Client: The target is Protein SCO1/2 from Thiohalomonas denitrificans: MRTALATFLVLLTGVGMLWTATDGARAFTTEGARRLDIRESPRPVPALILQDHTGSRFGLERFRGSWVVLDFIYTRCADLCITAGNTLSEIRDGLPDKRLGRDVSLLSISFDPTHDQLPQLEYYARRYRAHADHWSIARTSEPDRLPALLDTFGVTVIPDGWGGYEHNAAMYVIDPGGRLVAIFDYDDPSAVLVFLEGRP

The starting nanobody is: QVQLAESGGGLVQPGGSLRLSCSASGGIDDSYYMGWYRQAPGKQRELVASISGGSSKYTNYADSVKGRFTISRDNVEKRVYLEMNNLKPEDTAVYYCNARRLALDYWGQGTQVTVSS

In silico complex, binder last:
């Protein structure tokens, strides 16, 4: 009787601790915990100077006052980046004209600035019909600052031994105050559109 | 061709509950995001709640209904639901089901919800 009661109390305590630690099991996975943390504690995005596919140079602060939907790319990427590029295209095509290029901008940042120079960015932009008035395909001219940016977004980039990379692809949302506020699956454009709906 | 039909509206007392249902026919799949809008007499149509079609089923609510209303969807049965709790007189409106994908934008005919003593 005492052993059964003690076992039951240990189990109840463990379940209670899991509920508290996982916010009712919504953060059960490591990725779920990361996304919940960002939603509850938005992260300021560090400064970085970019050059987009048109040759235009600007800092990330250019986007203050606008929502930004962001992904990280490299232009030699195959299957995963094709899906991510299609997702951003669907988000672009699903936004009302009054929002796209006005209070919502799209941004793709290369994490491979050595290989992704202006001609590679221009080619990527052509593939997805990315026009710079609403969607910038960019690299940084400050590669020493790129690791801090990737760390803020929780992006891990690992060389694959074949001249490419493995990375955790996602869609990121930056609010008009310049804070990372949400992370979505790289293949779910409707979640991003639902998030933006009703947020001026 | 997507067609939407709402049901579950009616008359309810303040503090009461209703569950709206929207049945979708045609080519609805998980590439559509769906939602509920409402329009009171003399007012513009406003968002109540929306839900994505993907695996996350991400939801968005108007501030006036947060904590009281719950949107959900069943992609197998092609239905979207709005569970409305703690109803108030200001929730009185015609409620419309909506489905969207890219430039496509489909609406139901609406169902009346009246909250009155």

Consultant: All structures and binding changes discussed here are computed, and no measurement has confirmed them.

Client: Numbering sequentially along each chain, what does Ser56→Glu do in the nanobody's CDR2?

Consultant: Predicted affinity falls. Neither the starting design nor this mutant settles into a reliable pose, so no contact explains it.

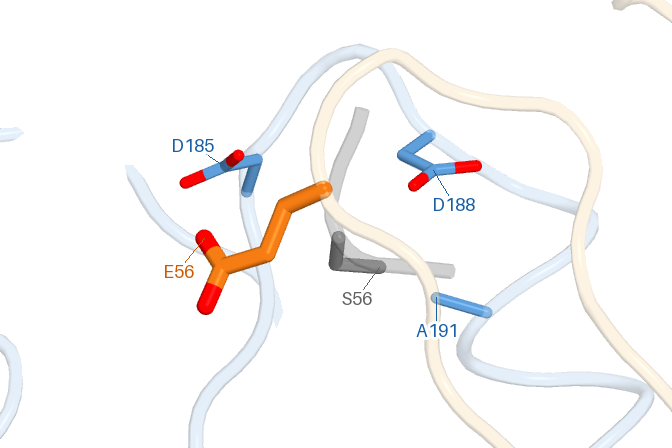
Ser56→Glu near target Asp185, Asp188 and Ala191, with the old side chain gray, the new one orange and target residues blue. Throughout, dashed lines are the polar contacts of just the one model drawn; the text goes by what most predictions agree on, which may be fewer bonds.

Client: And the opposite charge, Ser56→Lys?

Consultant: That is also predicted to diminish binding. The placement remains uncertain, so the reason is unclear.

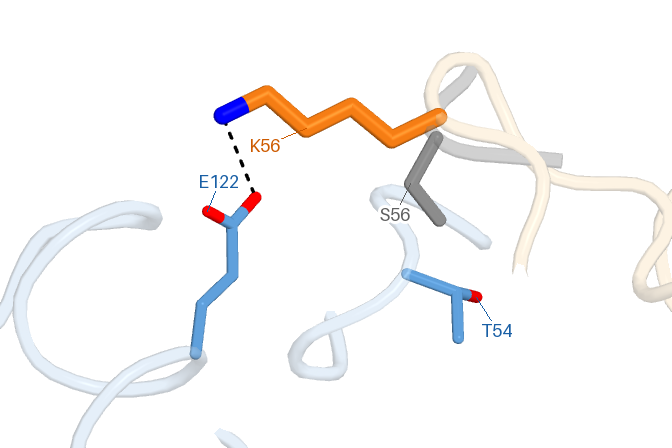
Ser56→Lys, overlaid with target Thr54 and Glu122.

Client: What about Tyr33→His/Gly54→Asp/Tyr58→Arg, across CDR1 and CDR2?

Consultant: Predicted affinity falls. There is still no dependable pose, and the three substitutions cannot be judged separately.

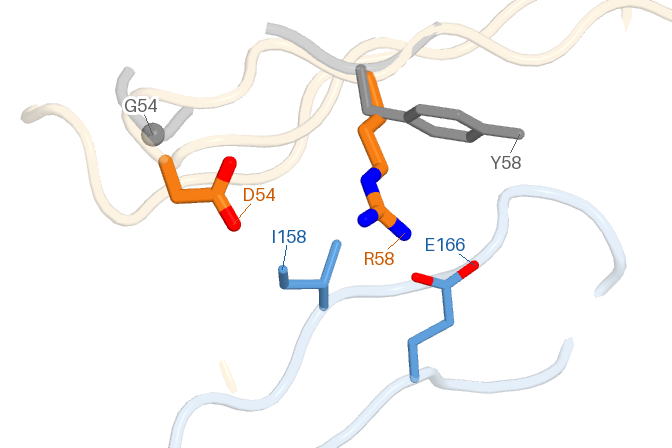
Tyr58→Arg and Gly54→Asp, overlaid with target Ile158 and Glu166.

Client: How does Leu102→Gly fare in CDR3?

Consultant: It is predicted to boost binding and becomes the incumbent. A credible pose appears, with Gly102 just grazing the target's helical Glu90, Asp93 and Gly94. Removing the leucine may relieve crowding or let the loop bend more freely.

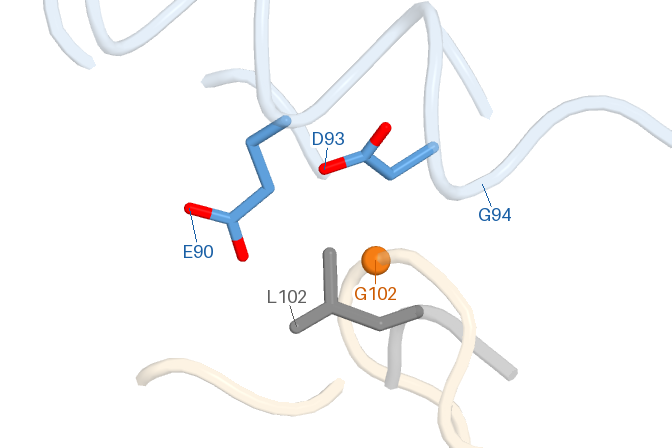
Leu102→Gly beside target Glu90, Asp93 and Gly94.

Client: With Gly102 in place, what does Tyr58→His do?

Consultant: Predicted affinity falls sharply. Tyr58 rests against the target's Phe184, Ala191, Val194 and Phe195, whereas the mutant cannot be placed reliably. Histidine is smaller and more polar, and probably covers this hydrophobic patch poorly.

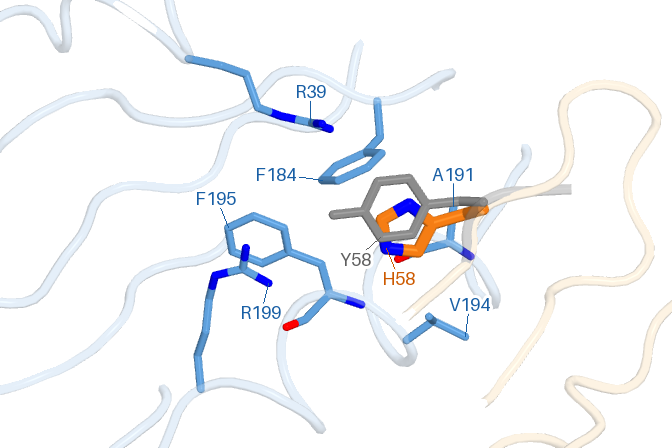
Tyr58→His, overlaid with target Arg39, Phe184, Ala191, Val194, Phe195 and Arg199.

Client: And Gly54→Leu?

Consultant: It is predicted to diminish binding greatly. Gly54 skims the target's Asp188 and Ser190, and with leucine the pose becomes uncertain. There may be no room for a side chain, or CDR2 may need a backbone shape that glycine adopts easily.

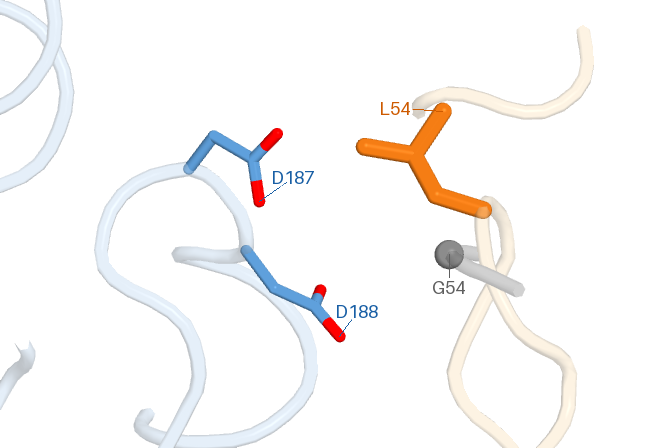
Gly54→Leu, overlaid with target Asp187 and Asp188.

Client: What about Ser52→Thr, also in CDR2?

Consultant: Predicted affinity drops steeply. Ser52 nestles against the target's Ser190 and Ala191, but threonine leaves no trustworthy pose. Its one extra methyl group may be too much for a snug site.

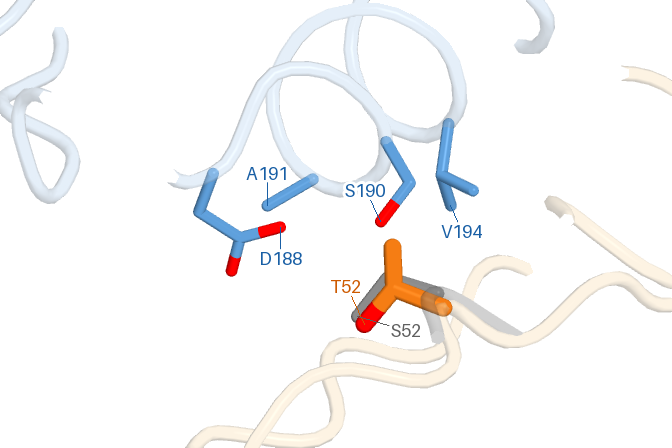
Ser52→Thr, overlaid with target Asp188, Ser190, Ala191 and Val194.

Client: And Ser52→Tyr?

Consultant: This too is predicted to diminish binding greatly, and the placement is again doubtful. Tyrosine retains a hydroxyl, as threonine does, so bulk against target Ser190 and Ala191 is the likelier problem.

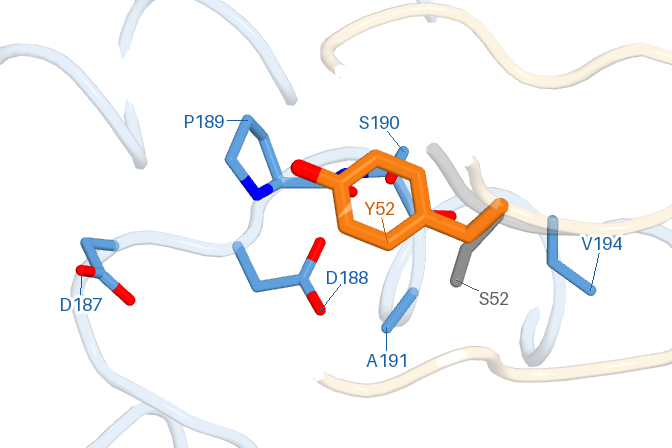
Ser52→Tyr, overlaid with target Asp187, Asp188, Pro189, Ser190, Ala191 and Val194.

Client: What happens with Tyr33→Glu?

Consultant: Predicted affinity falls. Tyr33 lies against the target's Ser190, Leu193 and Val194, while the mutant docks differently, with Glu33 forming a salt bridge to target Arg62. A charge presumably suits the original, largely hydrophobic surface poorly.

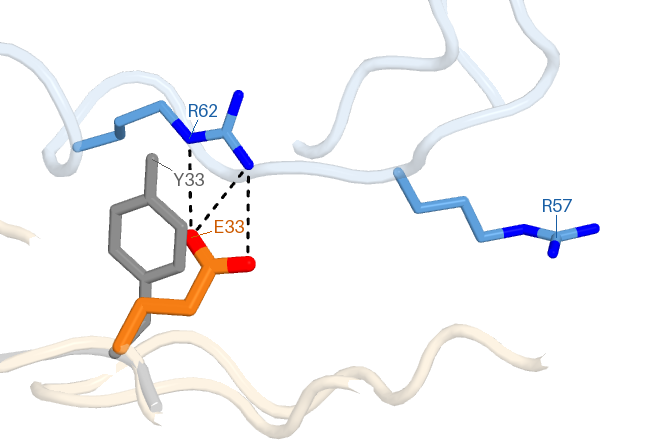
Tyr33→Glu, overlaid with target Arg57 and Arg62.

Client: What does Ser56→Glu do now that Gly102 is present?

Consultant: This time predicted affinity rises, and the mutant becomes the incumbent. Ser56 hydrogen-bonds to target Asp188, which Glu56 only brushes. The nanobody's Ser50 also loses contact with target Val194, and its Tyr58 with Val194 and Phe195. These losses do not explain the gain, but the reversal shows that a substitution's effect can depend on its background.

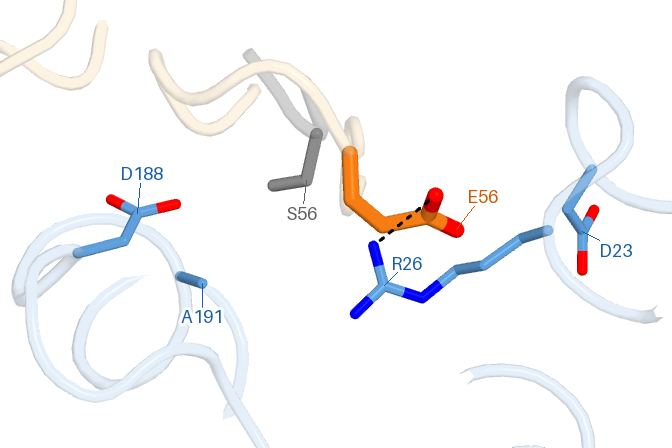
Ser56→Glu with target Asp23, Arg26, Asp188 and Ala191.

Client: Carrying Glu56 forward, how about Gly54→Asn?

Consultant: A large fall in affinity is predicted. Glycine's light contact with target Asp188 and Ser190 gives way to an uncertain pose. Polar asparagine fares like hydrophobic leucine, suggesting that the trouble is having a side chain here at all.

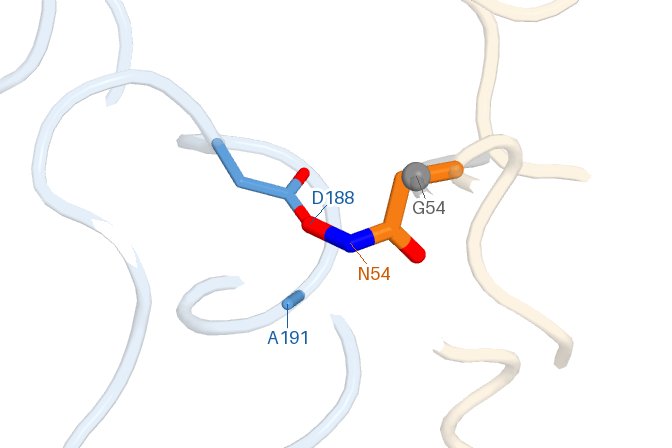
Gly54→Asn near target Asp188 and Ala191.

Client: And Ser52→Thr on this background?

Consultant: Once more, predicted affinity falls sharply. Serine's fit against target Ser190 and Ala191 is replaced by an unreliable placement, so Glu56 does not seem to ease the size restriction.

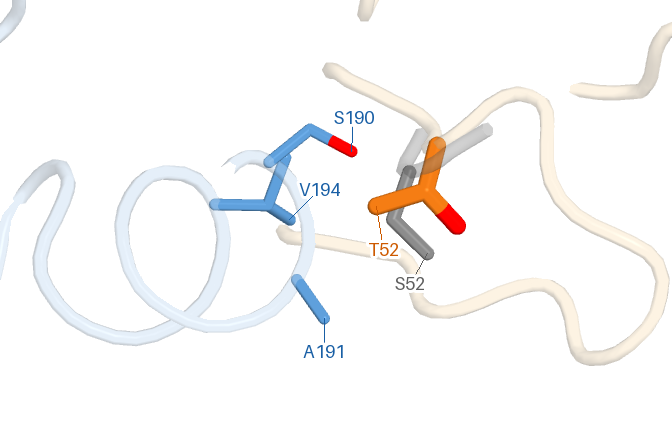
Ser52→Thr near target Ser190, Ala191 and Val194.

Client: What does Tyr33→Ile do?

Consultant: It is predicted to boost binding, giving a new incumbent. Isoleucine meets the same target residues as tyrosine: Ser190, Leu193 and Val194. The aromatic ring therefore looks dispensable, and a compact hydrophobic side chain may fit this helix better, without the charge that glutamate brings.

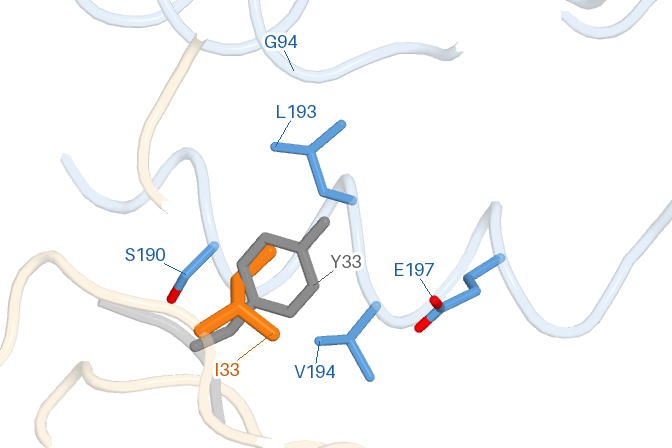
Tyr33→Ile with target Gly94, Ser190, Leu193, Val194 and Glu197.

Client: From there, what about Ile33→Leu/Ser50→Leu/Arg101→Lys, with one substitution in each CDR?

Consultant: Predicted affinity rises, and all three enter the incumbent. Leu33 keeps contact with target Ser190 and Leu193 but not Val194. Leu50 leans on target Glu197, to which Ser50 forms a hydrogen bond. Lys101 lies against target Glu90 without arginine's salt bridge.

Elsewhere, the nanobody's Tyr58 regains target Val194, and its framework Asn60 hydrogen-bonds to the Val194 backbone and contacts Glu197. Its Arg100 loses a salt bridge to that glutamate. Closer packing may outweigh the lost charge pairs, but no single substitution can take the credit.

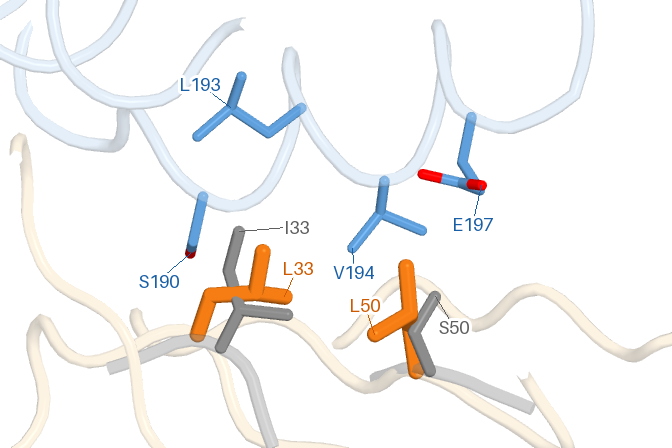
Ile33→Leu and Ser50→Leu with target Ser190, Leu193, Val194 and Glu197.

Client: And Arg100→Gln in CDR3?

Consultant: It is predicted to diminish binding greatly. Arg100 makes only glancing contact with target Gly94, yet with glutamine the pose becomes unreliable. That contact hardly explains the loss, though the positive charge may help near this acidic surface.

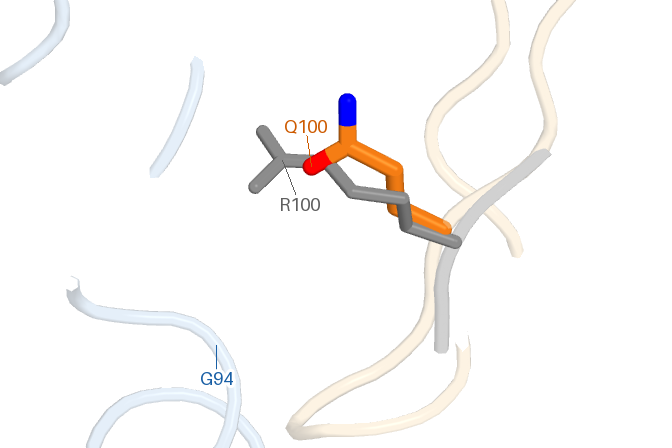
Arg100→Gln, overlaid with target Gly94.

Client: Which design comes out best overall?

Consultant: The incumbent, carrying Tyr33→Leu/Ser50→Leu/Ser56→Glu/Arg101→Lys/Leu102→Gly. Its predicted affinity is far above the starting design's, and its interface is modelled with confidence.

Its sequence is: QVQLAESGGGLVQPGGSLRLSCSASGGIDDSYLMGWYRQAPGKQRELVALISGGSEKYTNYADSVKGRFTISRDNVEKRVYLEMNNLKPEDTAVYYCNARKGALDYWGQGTQVTVSS

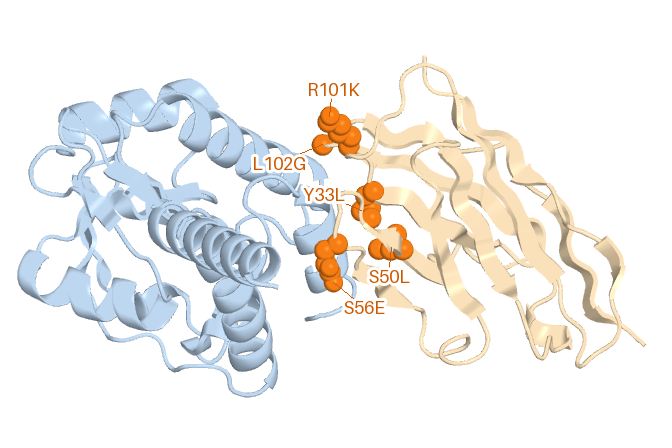
The final complex, with the target pale blue, the nanobody pale orange and side chains that differ from the start as orange spheres.

Client: So what does this target want from a binder?

Consultant: The predictions favor hydrophobic cover for the target surface from Phe184 to Glu197. The nanobody's Tyr58 covers target Phe184, Ala191 and Val194, while an aliphatic residue at its position 33 meets Ser190 and Leu193. Its Leu47 and Leu50 flank target Glu197, and its Asn60 adds hydrogen bonds to the target backbone.

They also favor a compact CDR2 turn, with Ser52 and Gly54 flanking Gly53, whose backbone hydrogen-bonds to target Ser190. Glu56 helps only with Gly102 present. In CDR3, the preference is for Arg100 and Gly102, with Lys101 accommodated against target Glu90.

In the nanobody, the predictions argue against extra bulk at 52 or 54, glutamate at 33, histidine at 58 and glutamine at 100.